# Designing a minibinder against a bacterial response regulator receiver protein

Target, a bacterial response regulator receiver protein: MSGENGGQVNGGQDGGQNVRTERQPQGRTRVLILDDEPIVCKRLKPAFQKAGYDVETFTDSGAALARVEEAPFDIVITDLKMEGTDGLEFLKRVKARRPETGVIVITGFATLETARESFREGAFDFVAKPFKLKDILDTVARMQQGASKGTATGAGS

Starting minibinder: NRYYRERLAAAGGDPAARRRQQARLDEAERRLEEQGNPSPQAIHAYSRLMVAYLLGEDIEVELPQ

Co-folded model of the target and the binder:
Amino acid sequence: MSGENGGQVNGGQDGGQNVRTERQPQGRTRVLILDDEPIVCKRLKPAFQKAGYDVETFTDSGAALARVEEAPFDIVITDLKMEGTDGLEFLKRVKARRPETGVIVITGFATLETARESFREGAFDFVAKPFKLKDILDTVARMQQGASKGTATGAGS
Amino acid sequence: NRYYRERLAAAGGDPAARRRQQARLDEAERRLEEQGNPSPQAIHAYSRLMVAYLLGEDIEVELPQ
């Protein structure tokens, strides 16, 4: 009789922790930025790195989509109008793969219709270019505050 | 969006505040449609109103012309 319920003094140290947190072992929030204008990526990446985020940038939508399929991201920042892939379609695919991912749209093709459609497809925020870096960082901070309690994402920083 | 639902519940649903925010959002949409090609600042103001509405907040945002 091995005491399967409570008498397991030999098995208590297994600590099956190697499977649950593989996506974010350090707890750092991961950000993907997709914009075919390299200047936008160049401005956003250092600002987010300074704020403590783990940042990857892409100017090619196909590469960004492949990357999203390889690894989880907590935050995605994307433009709407890019060659090769509709930005709304990219938003939909990101949310379909991982509903917990927060998506912020930043675009120079901002209209009332594209803003409403982005929110309907699950964007957390929609920002027209030109933008202030502080506004983007504030939006992300608000999103992280709301999400960190419900997702067990130990960003910590 | 599950995120907004959770935040909306936590924010406390004051019906008068929600009606005020809805009215602000409706007015912003009306004015932006009249502009036809709204400025980036107007779109940003709209987005701030939309986020506030989805989160159940009661904030005023100046809507530029």
């Amino acid at each position: 009789m091995s005491g399967e319920n409570g008498g397991q003094v030999n098995g208590g140290q297994d600590g099956g922790q190697n499977v649950r947190t593989e996506r974010q072992p350090q707890g750092r929030t991961r950000v993907l930025i997709l914009d075919d204008e390299p200047i936008v990526c160049k401005r956003l990446k250092p600002a987010f790195q300074k704020a403590g985020y783990d940042v990857e940038t892409f100017t090619d939508s196909g590469a960004a989509l492949a990357r999203v399929e390889e690894a989880p991201f907590d935050i995605v920042i994307t433009d709407l109008k890019m060659e090769g892939t509709d930005g709304l379609e990219f938003l939909k695919r990101v949310k379909a793969r991982r509903p917990e991912t927060g998506v912020i749209v930043i675009t120079g093709f901002a209209t009332l219709e594209t803003a409403r459609e982005s929110f309907r497809e699950g964007a957390f925020d929609f920002v027209a270019k030109p933008f202030k870096l502080k506004d983007i960082l504030d939006t992300v901070a608000r999103m992280q505050q709301g999400a960190s309690k419900g997702t067990a994402t130990g960003a910590g920083s | 969006n599950r995120y907004y639902r959770e935040r909306l519940a936590a924010a406390g649903g004051d019906p008068a505040a929600r009606r005020r925010q809805q009215a602000r959002l409706d007015e912003a949409e009306r004015r932006l449609e009249e502009q036809g090609n709204p400025s980036p600042q107007a779109i940003h103001a709209y987005s701030r109103l939309m986020v506030a509405y989805l989160l159940g907040e009661d904030i005023e945002v100046e809507l530029p012309q």

Every structure and every effect on binding described here comes from a computer prediction, and none has been measured.

## Trial 1: p.His44Asn

Q: What happens when His44, in the binder's third helix, becomes asparagine?

A: The design is a far better predicted binder and becomes the reference. Histidine only grazes the target's Val127 and Asp135, whereas asparagine hydrogen-bonds to the backbone of target Ala128. The compact amide seems well sized to reach that stretch of strand.

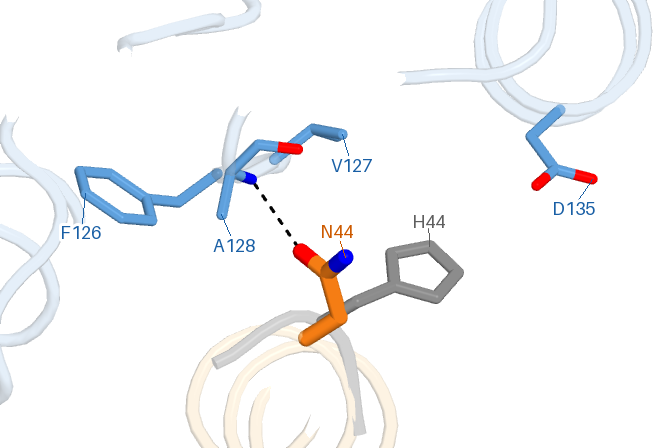
Close-up of p.His44Asn near Val127, Ala128 and Asp135, with the old side chain gray, the new one orange and target residues blue. In every panel, a dashed line is a polar contact in that particular model; only those that persist from model to model count as bonds in the text.

## Trial 2: p.Val51Glu

Q: How does glutamate fare in place of Val51, further along helix 3?

A: The modelled interaction gets weaker, so valine stays. Valine packs against target Phe119 and Asp125. Glutamate instead meets target Phe124 and forms a salt bridge with Arg142, while the binder shifts and its Glu57 loses that same partner. The new charge also lies near target Asp125, so repulsion and lost hydrophobic packing may both contribute.

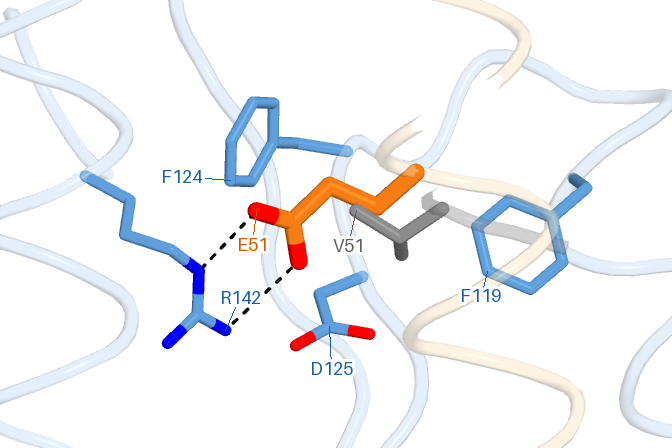
p.Val51Glu with target Phe119, Phe124, Asp125 and Arg142.

## Trial 3: p.Tyr46Gln

Q: What does glutamine do at Tyr46 in helix 3?

A: It makes a poorer predicted binder, and tyrosine is kept. The ring lies across target Leu112, Ala115 and Arg116, but glutamine merely brushes Leu112. This helical patch probably needs a broad side chain to cover it.

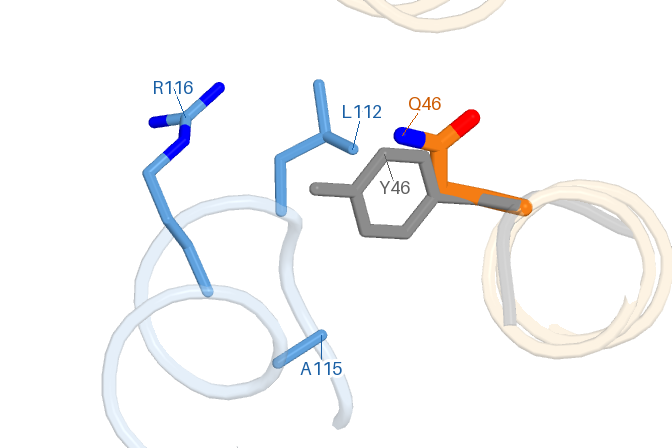
p.Tyr46Gln with target Leu112, Ala115 and Arg116.

## Trial 4: p.Glu57Asn

Q: What follows when Glu57, in the loop after helix 3, becomes asparagine?

A: Predicted binding is essentially unchanged, and the reference stands. The salt bridge to target Arg142 goes, leaving asparagine without a steady partner. As the binder repositions, its Tyr4 gains a hydrogen bond to the backbone of target Arg120. Either the bridge is worth little or the new bond offsets its loss.

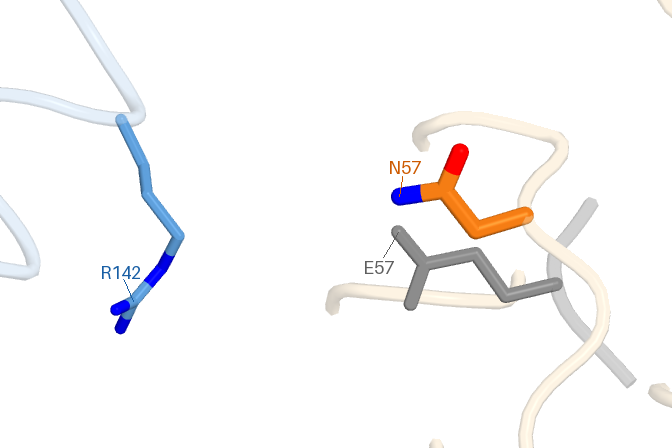
p.Glu57Asn with target Arg142.

## Trial 5: p.Ser47Val

Q: How does the design respond to valine at Ser47, midway along helix 3?

A: Its modelled interaction weakens, so serine remains. Serine packs on target Phe119 and hydrogen-bonds to the backbone of Phe126. Valine touches both residues but has no hydroxyl to make the bond, a likely reason for the decline. The binder also moves, breaking its Glu57 salt bridge.

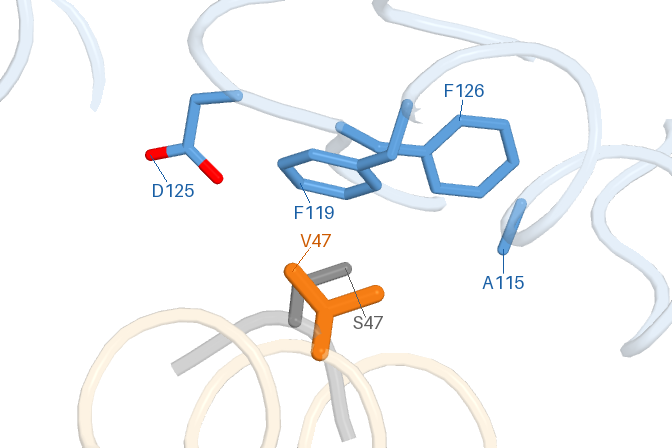
p.Ser47Val with target Ala115, Phe119, Asp125 and Phe126.

## Trial 6: p.Ile43Met

Q: What is the effect of methionine at Ile43, early in helix 3?

A: The result is a poorer predicted binder, and the mutation is dropped. Isoleucine nestles among target Ala110, Thr111, Leu112 and Phe126. Methionine keeps only Ala110 and Thr111 as the binder shifts. Both side chains are hydrophobic, so the branched shape probably matters.

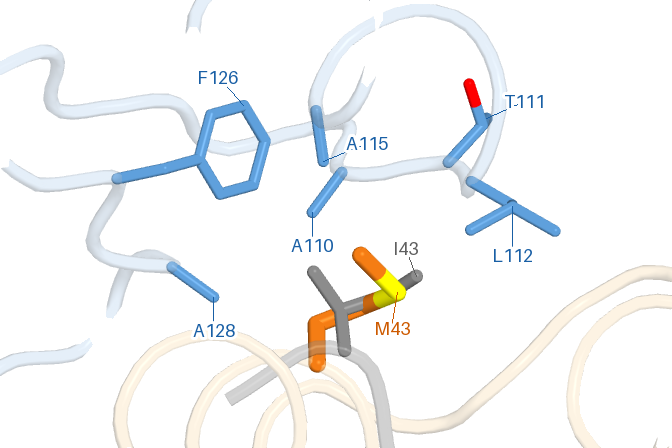
p.Ile43Met with target Ala110, Thr111, Leu112 and Phe126.

## Trial 7: p.Ser47Met

Q: What does methionine do at Ser47 in helix 3?

A: The modelled interaction gets much weaker, and serine is retained. Methionine packs on target Phe119 and Phe126 but, like valine, forfeits the backbone hydrogen bond. Binder Tyr46 also loses touch with target Ala115 and Arg116, suggesting that the extra bulk disturbs its neighbour.

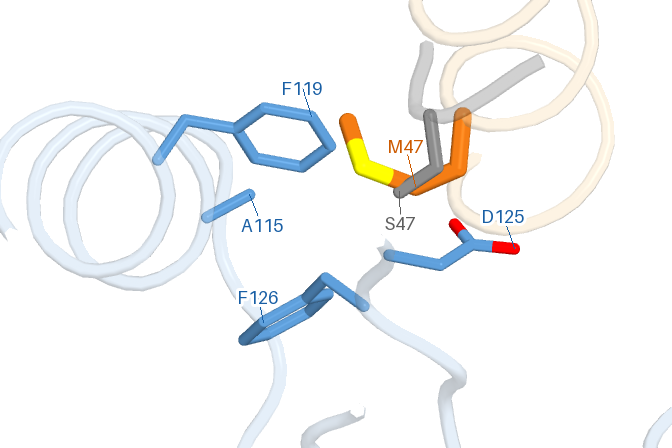
p.Ser47Met with target Ala115, Phe119, Asp125 and Phe126.

## Trial 8: p.Leu55Glu

Q: How does glutamate compare with Leu55, at the end of helix 3?

A: It gives a better predicted binder, which becomes the reference. Leucine hardly touches target Arg142, and glutamate only skims Phe124. However, the binder settles differently: its Tyr3 now packs on target Lys95 and Gly122, and its Arg7 hydrogen-bonds to the Phe124 backbone. The benefit may come indirectly, through helix 1.

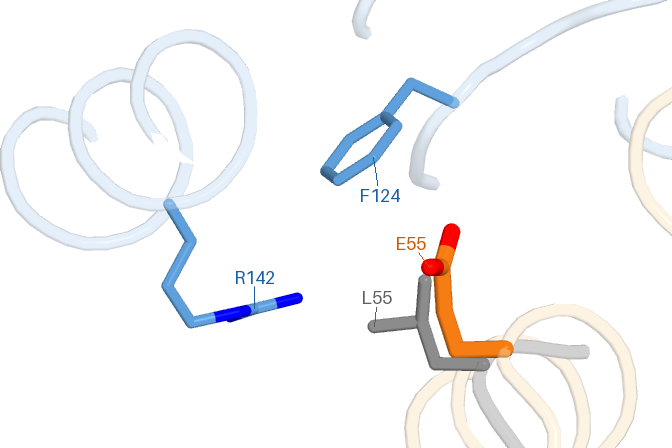
p.Leu55Glu with target Phe124 and Arg142.

## Trial 9: p.Glu29Ala

Q: What happens when Glu29, in the binder's second helix, is trimmed to alanine?

A: The modelled interaction gets stronger, and this design is the new reference. Both side chains pack on target Leu112, but alanine does so without placing a charge beside a hydrophobic residue, which may help. Elsewhere, binder Asn1 gains packing and a backbone hydrogen bond at target Arg120, and binder Tyr3 reaches target Glu121.

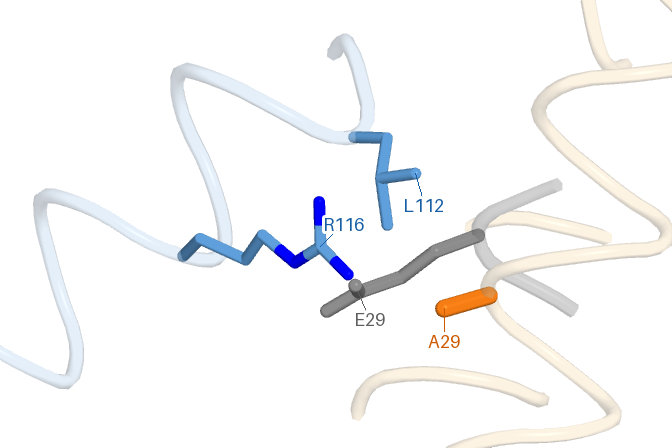
p.Glu29Ala with target Leu112 and Arg116.

## Trial 10: p.Leu32Arg

Q: How does arginine fare at Leu32, a turn further along helix 2?

A: The design is a far poorer predicted binder, so leucine stays. Arginine still packs on target Leu112, but brings a charge to a hydrophobic contact. Binder Glu33 also loses its salt bridge to target Arg116, perhaps because the new positive charge competes for it.

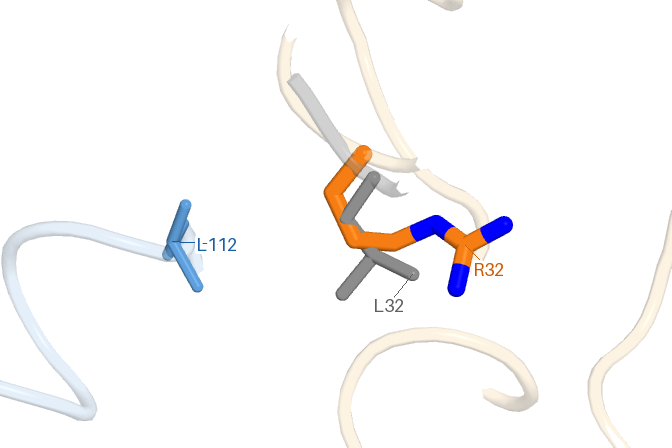
p.Leu32Arg with target Leu112.

## Trial 11: p.Ala11Met

Q: What comes of replacing Ala11, in helix 1, with methionine?

A: A weaker modelled interaction, so alanine is kept. Neither side chain touches the target consistently. Binder Tyr3 lets go of target Glu121, and binder Glu55 of target Phe124, but the contacts do not reveal why.

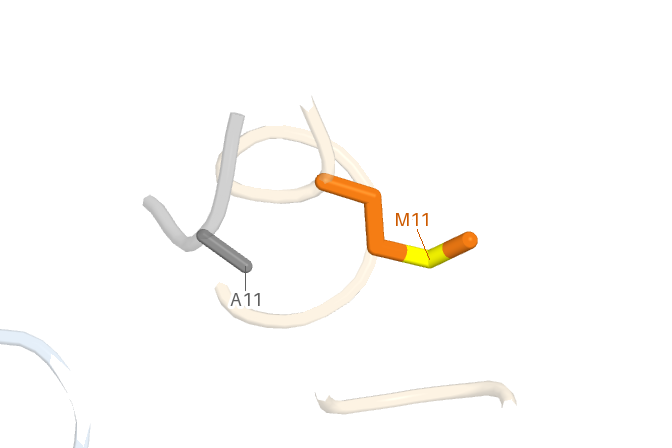
p.Ala11Met, with no target residue close enough to be drawn.

## Trial 12: p.Glu55Leu

Q: What if Glu55 in helix 3 returns to leucine, with Ala29 now present?

A: The reversal yields a poorer predicted binder, and glutamate stays. Either residue packs on target Phe124, but with leucine the binder shifts, pulling its Asn1 off target Arg120 and its Tyr3 off target Lys95. Position 55 again appears to influence how the binder's N-terminal end sits.

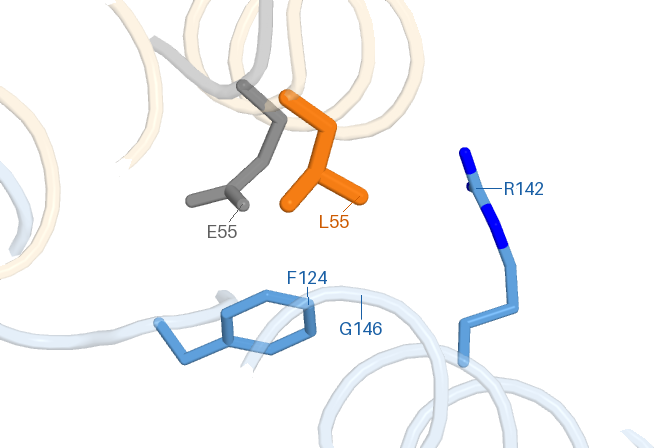
p.Glu55Leu with target Phe124, Arg142 and Gly146.

## Trial 13: p.Ala10Glu

Q: What does glutamate do at Ala10 in helix 1?

A: The modelled interaction stays about level, and the mutation is not adopted. Alanine just grazes target Gly150, and glutamate finds no lasting partner. Binder Val51 and Glu55 lose their packing on target Phe124, apparently at little cost.

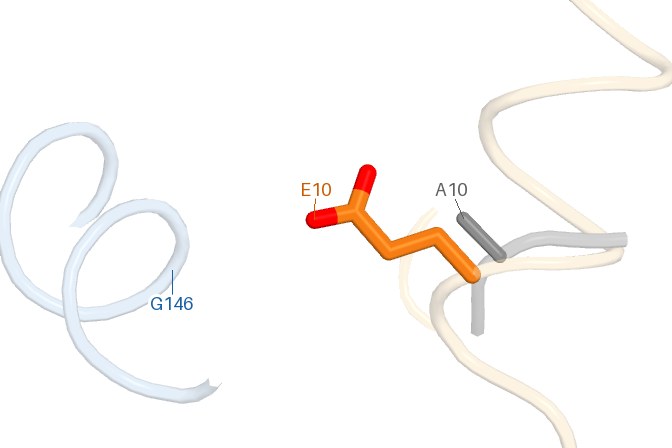
p.Ala10Glu with target Gly146.

## Trial 14: p.Arg7His

Q: How does histidine compare with Arg7 in helix 1?

A: It makes a poorer predicted binder, so arginine remains. Arginine packs on target Phe124 and hydrogen-bonds to the backbone of both Ala123 and Phe124. Histidine makes no steady contact, presumably because it is too short to reach this loop.

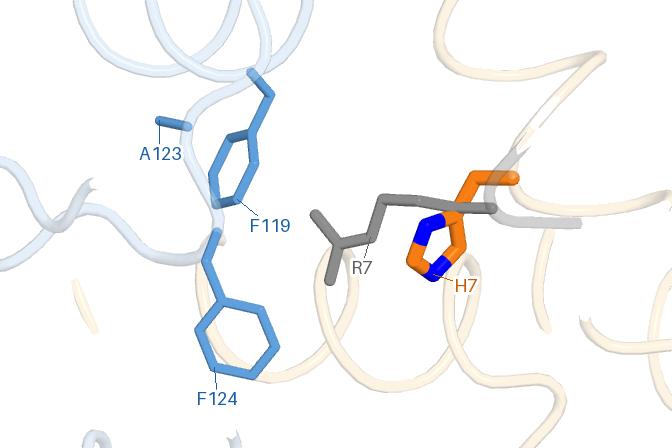
p.Arg7His with target Phe119, Ala123 and Phe124.

## Trial 15: p.Glu55Ile

Q: What happens with isoleucine at Glu55 in helix 3?

A: The modelled interaction gets far weaker, and glutamate is kept. Glutamate packs on target Phe124, which isoleucine scarcely reaches. As with leucine, the binder shifts and its Asn1 and Tyr3 leave target Arg120 and Lys95. Both hydrophobic options seem to favor a different seating, though the contacts do not fully explain isoleucine's larger penalty.

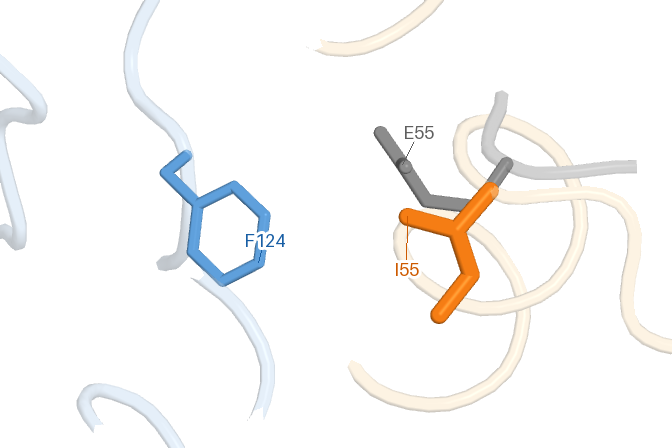
p.Glu55Ile with target Phe124.

## Trial 16: p.Ser47Trp

Q: What is the effect of tryptophan at Ser47 in helix 3?

A: This is a much poorer predicted binder, and serine stays. Tryptophan spreads over target Ala115, Ser118, Phe119, Ala123, Asp125 and Phe126, and hydrogen-bonds to Asp125. Yet the bond to the Phe126 backbone disappears, and binder Arg7 loses its hold on target Phe124. Wider contact apparently cannot replace serine's close polar fit.

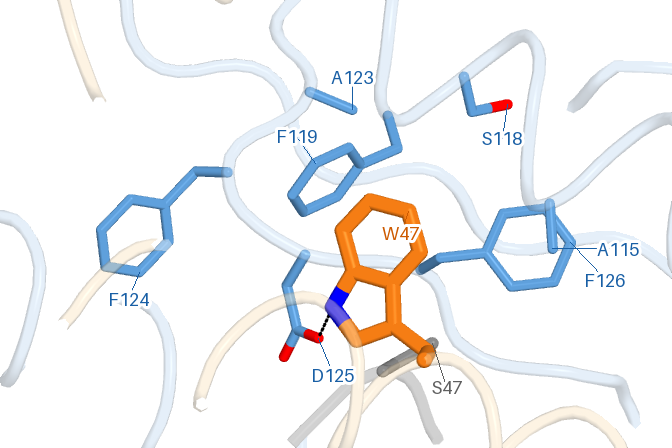
p.Ser47Trp with target Ala115, Ser118, Phe119, Asp125 and Phe126.

## The final design

The best design carries p.Glu29Ala, p.His44Asn and p.Leu55Glu. It is a far better predicted binder than the start, with a confidently modelled interface.

Final sequence: NRYYRERLAAAGGDPAARRRQQARLDEAARRLEEQGNPSPQAINAYSRLMVAYLEGEDIEVELPQ

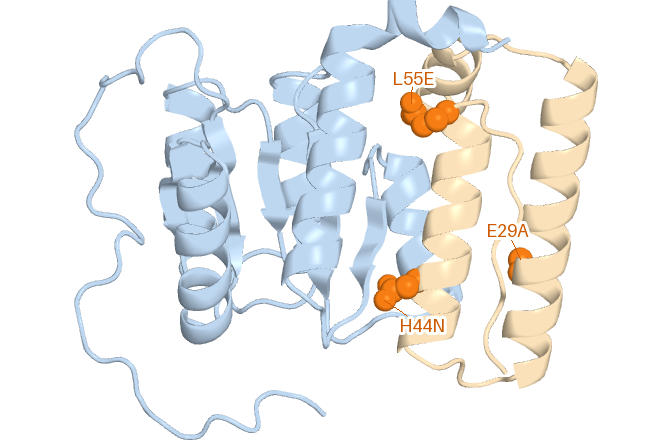
The whole final complex, with the target pale blue, the binder pale orange and side chains that differ from the start as orange spheres.

## What this target wants from a binder

The predictions favor a helix that lays small polar side chains against the target's strand backbone: binder Asn44 for Ala128, and Ser47 for Phe126. Around them, they favor well-fitted packing, with branched Ile43 at target Ala110, Thr111 and Phe126, aromatic Tyr46 across target Leu112, Ala115 and Arg116, and Val51 at target Phe119.

Target Leu112 appears to prefer nonpolar partners, such as binder Ala29 and Leu32. The target's Ala123–Phe124 loop suits a long hydrogen-bond donor like binder Arg7, and glutamate is the favored residue among those tried at binder position 55. The salt bridge from binder Glu57 looks dispensable.

The predictions argue against bulkier hydrophobic residues at binder position 47, glutamate at 51, arginine at 32, methionine at 11 or 43, and leucine or isoleucine at 55.